# Side chains at the interface of a SaeR minibinder

The starting design was a three-helix minibinder of 65 residues, set against the staphylococcal response regulator SaeR. All structures and binding effects described here were predicted by computer, not measured in a laboratory.

Target sequence: MKYKALIIEDDVEIAHIISLNLARLDTHATIAYTGDDGLSKALSSTYDLIILDLMLPGKTGNELMKELKKNITAKIIVVSAKSEVNEKVELLLSGADDYITKPFSKAEFMARVQVQLRNIQASTMPTVLKWKALELNPTKRTVYINEHYLELTNTEFDILALLLTQPETPFTKRQLYETLQGLYIGDDNTINVHISNLRKKLSLYSDDPYIKTVWGIGFMLV

Starting binder: SEEAKRERERKTLLVQLIVKGRNYKKEKSPKEKEKLKKIAIDLAERLARAGGAEPAREVLAELLQ

Predicted structure:
Amino acid sequence: MKYKALIIEDDVEIAHIISLNLARLDTHATIAYTGDDGLSKALSSTYDLIILDLMLPGKTGNELMKELKKNITAKIIVVSAKSEVNEKVELLLSGADDYITKPFSKAEFMARVQVQLRNIQASTMPTVLKWKALELNPTKRTVYINEHYLELTNTEFDILALLLTQPETPFTKRQLYETLQGLYIGDDNTINVHISNLRKKLSLYSDDPYIKTVWGIGFMLV
Amino acid sequence: SEEAKRERERKTLLVQLIVKGRNYKKEKSPKEKEKLKKIAIDLAERLARAGGAEPAREVLAELLQ
Repeated sequence: MKYKALIIEDDVEIAHIISLNLARLDTHATIAYTGDDGLSKALSSTYDLIILDLMLPGKTGNELMKELKKNITAKIIVVSAKSEVNEKVELLLSGADDYITKPFSKAEFMARVQVQLRNIQASTMPTVLKWKALELNPTKRTVYINEHYLELTNTEFDILALLLTQPETPFTKRQLYETLQGLYIGDDNTINVHISNLRKKLSLYSDDPYIKTVWGIGFMLV
Repeated sequence: SEEAKRERERKTLLVQLIVKGRNYKKEKSPKEKEKLKKIAIDLAERLARAGGAEPAREVLAELLQ
């Protein structure tokens, strides 16, 4: 099988159902019925995926998850009771990559696992967006064209950053406005002014048009 | 390709999350600050569920400290 998984689940029937579903995704599962056995197995072998039930006897699931993430790089999908769904932020901050609420359908389980299996090698995302001579860092809020620093307003920067996420794909004025302001209020002139200013600043260091108006749709990085 | 589309979607969610997180830190109105926090948390969750949990976690952790 292509992938290795560890199931940490005290319910034998649930663990076997999960194991069968993982086998359909070319994934071999080892089962641990306790948190201590789960931790021991996770530290003694390499796994691509861990399915972790938070309601294990004798252990807090959050403490187990922190210990797992400190020592391993596997993707972690948490299986939780409905009452724990309200703490989604805490699951993410503690190291979970996704969660599934019990009771769960086979289809939901398979879909969530497939996302994580596809992203085993793609978990690292670039911090710098690049397109032709453009290089933009959204975190540092810097942008260069042909190695020249561009001094942009906050709005001009955010528009360019968003366009750079999907080159050659139009963004509607609604999409741009909602990222910048939260709610679209139907006034198109503000976006057009920012695009015009951005085009002018780009033209200082390049003869190439970077931003194309797509009539009736919006704007596109080219 | 389908994988390229998914990667672009994750990049868009990340940029949106960074923008909203930055707006949250600068917002002075407690009511608007709470609204921006909820939007940022939703973007972080969507990014995580699309396979970008680590970058979502990094931005969210900095935002909530």

Binder helix 1 ran from the target loop around M125 to a helical surface bearing T165 and T179. Helices 2 and 3 covered another patch, around target V89, L92, L93 and D98. Each step made one substitution in the current lead, the best binder to that point.

## 1. L64E

Binder L64, in helix 3, grazed target V89 and L93. Glutamate made no appreciable difference to the prediction, and the starting design remained the current lead. E64 still brushed target L93, and probably lay far enough toward the edge for its charge to be tolerated.

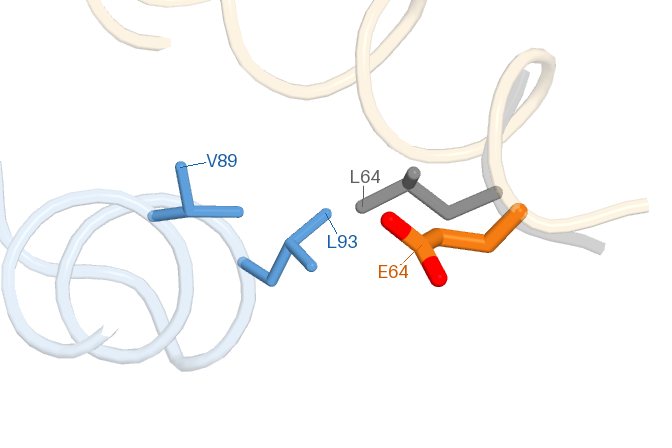
L64E beside target V89 and L93, with the old side chain gray, the new one orange and target residues blue. Only one of the repeated predictions is pictured each time, with dashes for its possible hydrogen bonds; the text follows the consensus of the predictions, so the two can differ.

## 2. E7M

Binder E7, in helix 1, had no consistent target partner. With methionine the modelled interface improved, and E7M was carried forward. M7 lightly met target S123, M125 and P126, suggesting that a flexible nonpolar chain suits this loop better than a carboxylate.

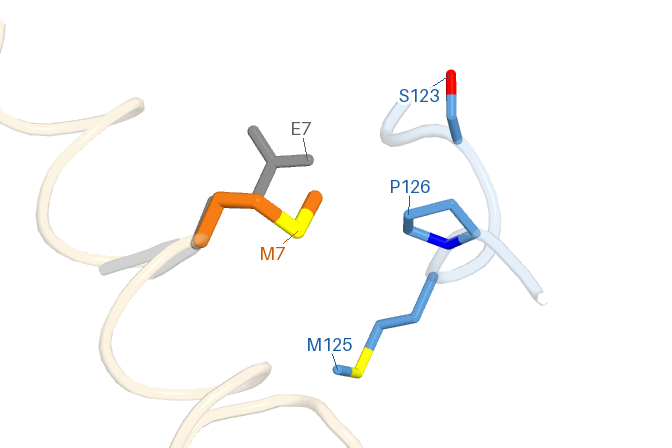
E7M with target S123, M125 and P126.

## 3. K11D

In helix 1, binder K11 lay against target P126, L129 and T165. Aspartate brought a large predicted loss and was discarded. D11 retained target L129 and T165 but missed P126. Lysine's long hydrocarbon stem probably covered a surface that a short, acidic side chain could not.

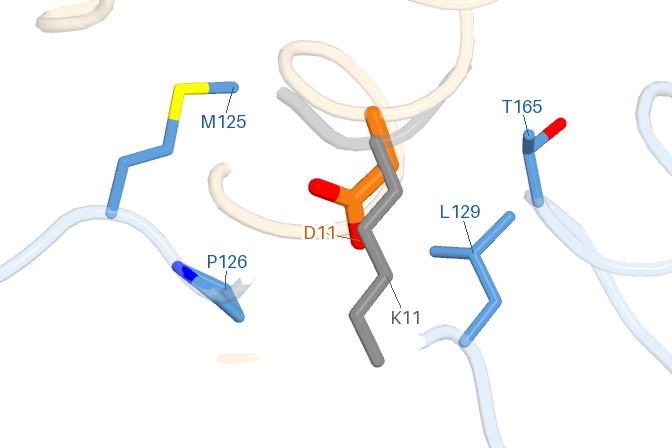
K11D among target M125, P126, L129 and T165.

## 4. G51D

Binder G51, in the loop between helices 2 and 3, skimmed target V115 and N119. The modelled interface deteriorated sharply with aspartate, so glycine stayed. D51 hydrogen-bonded to target N119, which does not explain the loss. The turn may need a backbone shape that glycine adopts most easily.

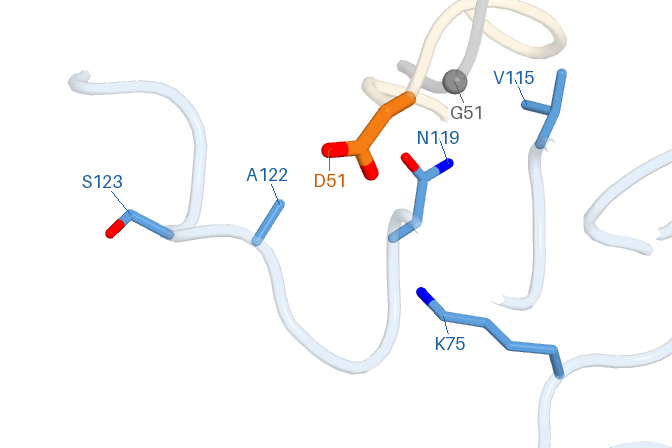
G51D near target V115, N119, A122 and S123.

## 5. P55I

Early in helix 3, binder P55 rested on target M125. Isoleucine gave a predicted gain and joined the current lead. I55 only grazed target M125 and T139, but binder M7 settled against target S123 and P126, while helix 2 lost some contacts. Removing proline's backbone constraint may have let the binder sit differently.

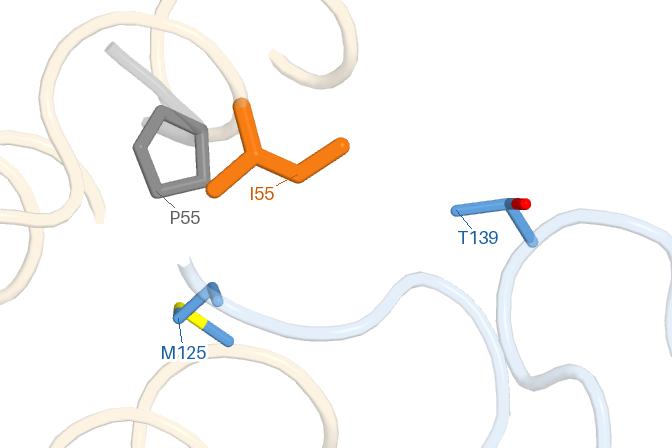
P55I with target M125 and T139.

## 6. L64F

Binder L64, still in faint contact with target V89 and L93, became phenylalanine. A predicted loss followed, and leucine was kept. F64 brushed only target V89, and binder L60 came away from target L93. The bulky ring possibly disturbed its neighbour's packing.

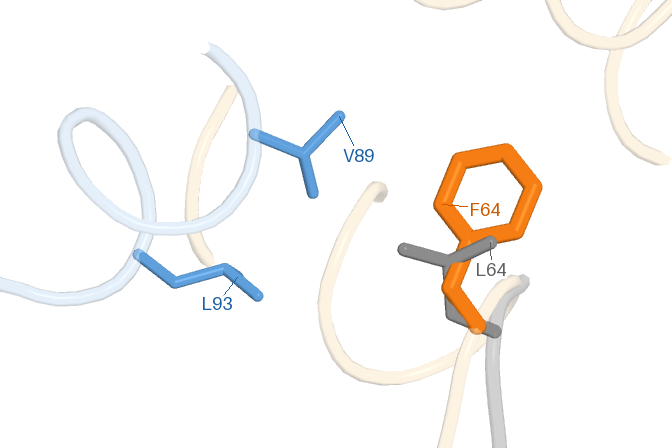
L64F beside target V89 and L93.

## 7. I41V

In helix 2, binder I41 leaned on target V85 and V89. Shortening it to valine left the prediction about level, so the current lead stood. V41 held both contacts, suggesting that either branched nonpolar side chain can serve this patch.

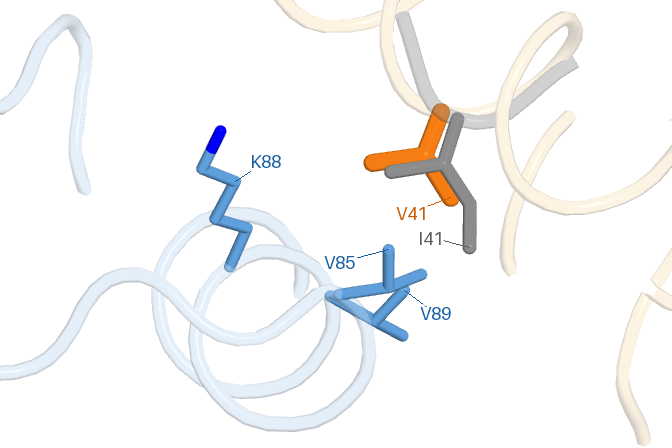
I41V facing target V85, K88 and V89.

## 8. V15L

Binder V15, midway along helix 1, nestled against target A161, L162 and T165. Leucine caused a large predicted loss and was dropped. L15 no longer met target T165, and hydrogen bonds vanished from binder T12 to target Q166 and from binder K20 to the target E178 backbone. The larger side chain probably displaced a closely fitted helix.

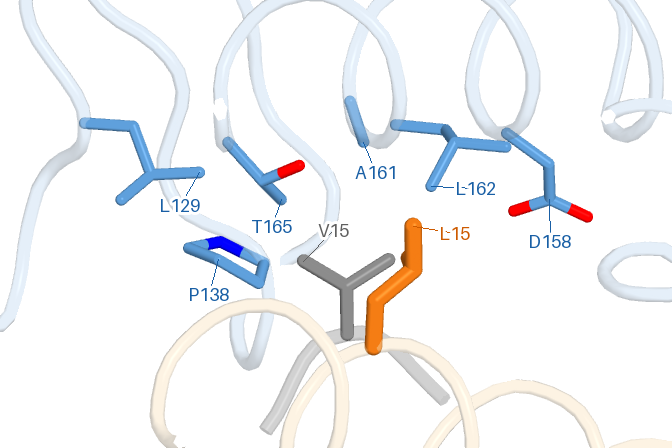
V15L with target residues including A161, L162 and T165.

## 9. R22K

Binder R22, late in helix 1, hydrogen-bonded to target N154 and lay against target R141 despite their shared charge. With lysine the modelled interface deteriorated greatly, and arginine remained. K22 stayed beside target R141 but lost the hydrogen bond. Arginine's flat guanidinium group apparently offered reach and bonding that positive charge alone could not replace.

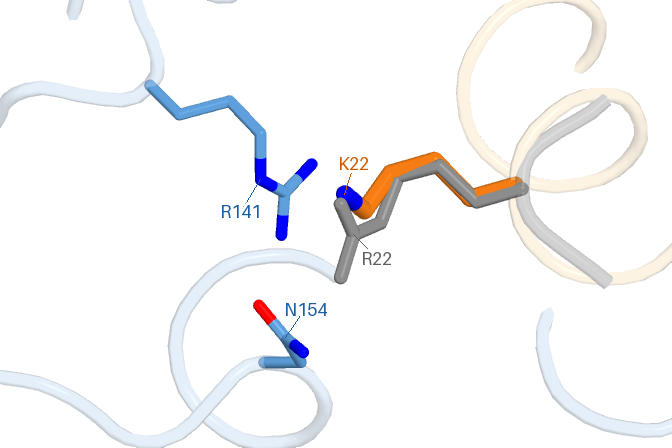
R22K beside target R141 and N154.

## 10. R10I

In helix 1, binder R10 contacted target M125. Isoleucine produced a large predicted loss and was not retained. I10 still met M125, but binder R6, M7 and K11 lost their packing against target R118, S123 and P126, respectively. Branching close to the backbone may have unsettled this stretch of helix.

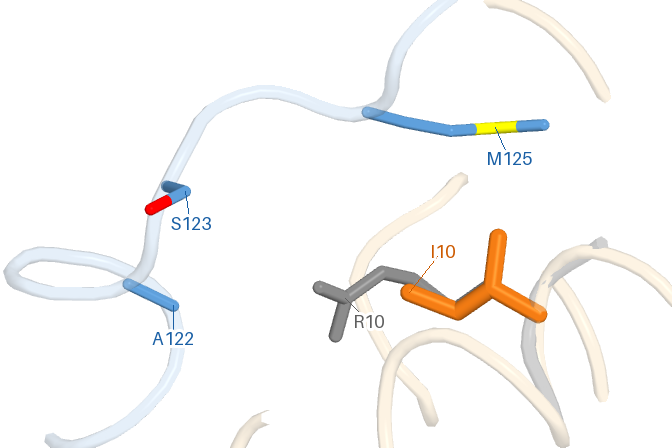
R10I near target A122, S123 and M125.

## 11. A50Q

At the end of helix 2, binder A50 just reached target N119. The prediction was essentially unchanged with glutamine, and alanine stayed. Q50 made the same faint contact, so its longer polar chain seemingly found nothing more to engage.

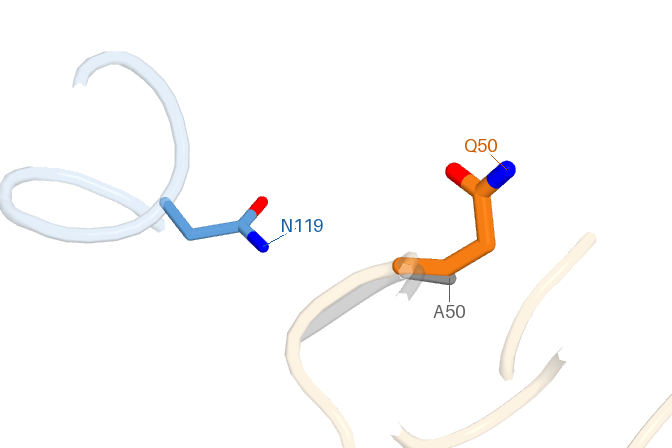
A50Q next to target N119.

## 12. I55A

Binder I55 lightly touched target M125 and T139. Trimming it to alanine had little predicted effect, and the current lead kept isoleucine. A55 brushed only M125. This suggests that the gain in step 5 owed more to removing proline than to adding bulk.

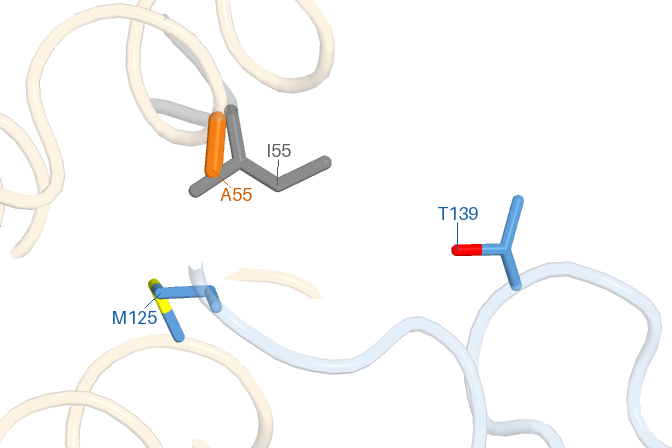
I55A with target M125 and T139.

## 13. A53L

Binder A53, near the start of helix 3, had marginal contact with target D97. Leucine led to a large predicted loss and was set aside. L53 pressed against that aspartate, while binder R6, M7 and K11 lost the same packing as in step 10. Nonpolar bulk suits a carboxylate poorly, and it may also have shifted the binder.

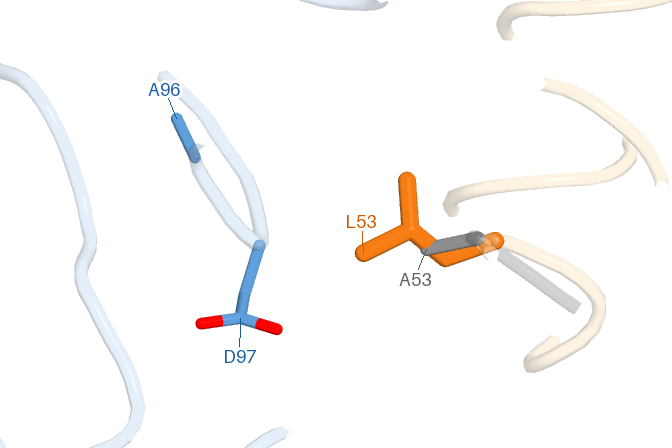
A53L beside target A96 and D97.

## 14. E45D

In the current lead, E45 of binder helix 2 lay along target K88. The modelled interface deteriorated with aspartate, so glutamate was kept. D45 hydrogen-bonded to target Y99 instead, and the backbone of binder R49 lost its bonds to target Q116 and N119. The shorter acid perhaps drew helix 2 into a less favorable position.

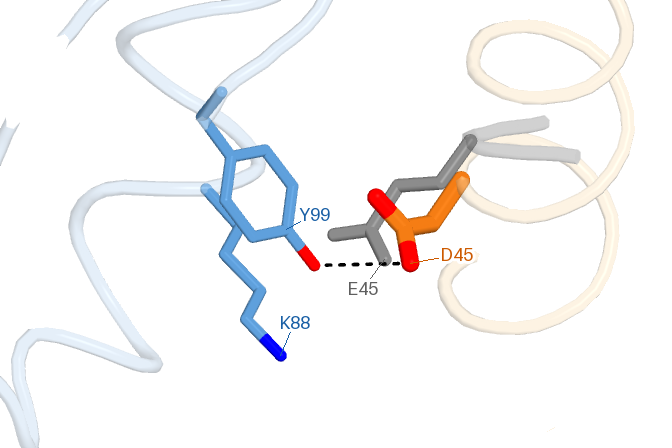
E45D with target K88 and Y99.

## 15. L14W

Binder L14, in helix 1, sat against target M125. Tryptophan yielded a predicted gain and was adopted. W14 kept that contact and spread across target P126, T127, L129 and P138. Its broad indole ring probably covered largely nonpolar surface beyond leucine's reach.

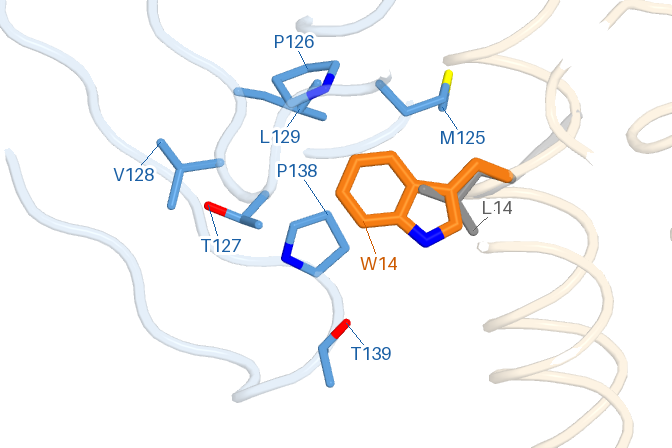
L14W with target residues including M125, P126, T127, L129 and P138.

## The resulting design

The best design carried E7M, P55I and L14W, together a large predicted gain over the start, and its interface was modelled with confidence.

Final binder: SEEAKRMRERKTLWVQLIVKGRNYKKEKSPKEKEKLKKIAIDLAERLARAGGAEIAREVLAELLQ

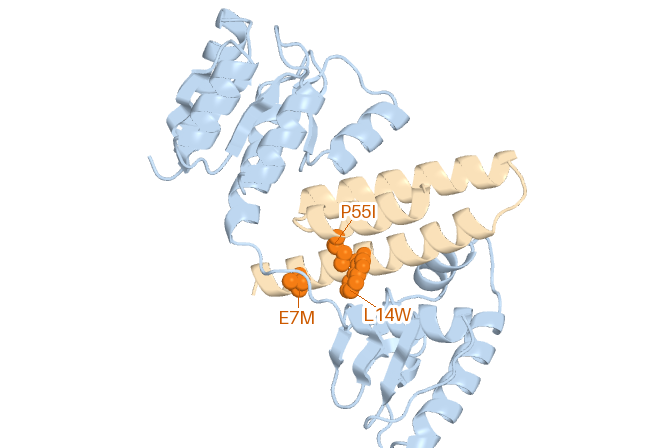
The final complex, with the target pale blue, the binder pale orange and the side chains that differ from the start as orange spheres.

## What SaeR wants from a binder

The predictions favored nonpolar coverage of the target's M125 loop, with methionine at binder position 7 and tryptophan at 14, alongside the long chains of R10 and K11. Farther along helix 1, they favored compact valine at 15 and arginine at 22, within bonding reach of target N154. Binder T12, Q16 and K20 supplied further hydrogen bonds, though none was varied.

On the other patch, binder position 41 accepted isoleucine or valine, and 45 did better with glutamate than aspartate. Binder R49, R57 and L60, also unvaried, engaged the target between L92 and D98. Binder position 55 accepted isoleucine or alanine, while 50 tolerated glutamine and 64 glutamate.

In the binder, the predictions argued against proline at 55, aspartate at 11 or in place of G51, isoleucine at 10, lysine at 22, and added nonpolar bulk at 15, 53 or 64.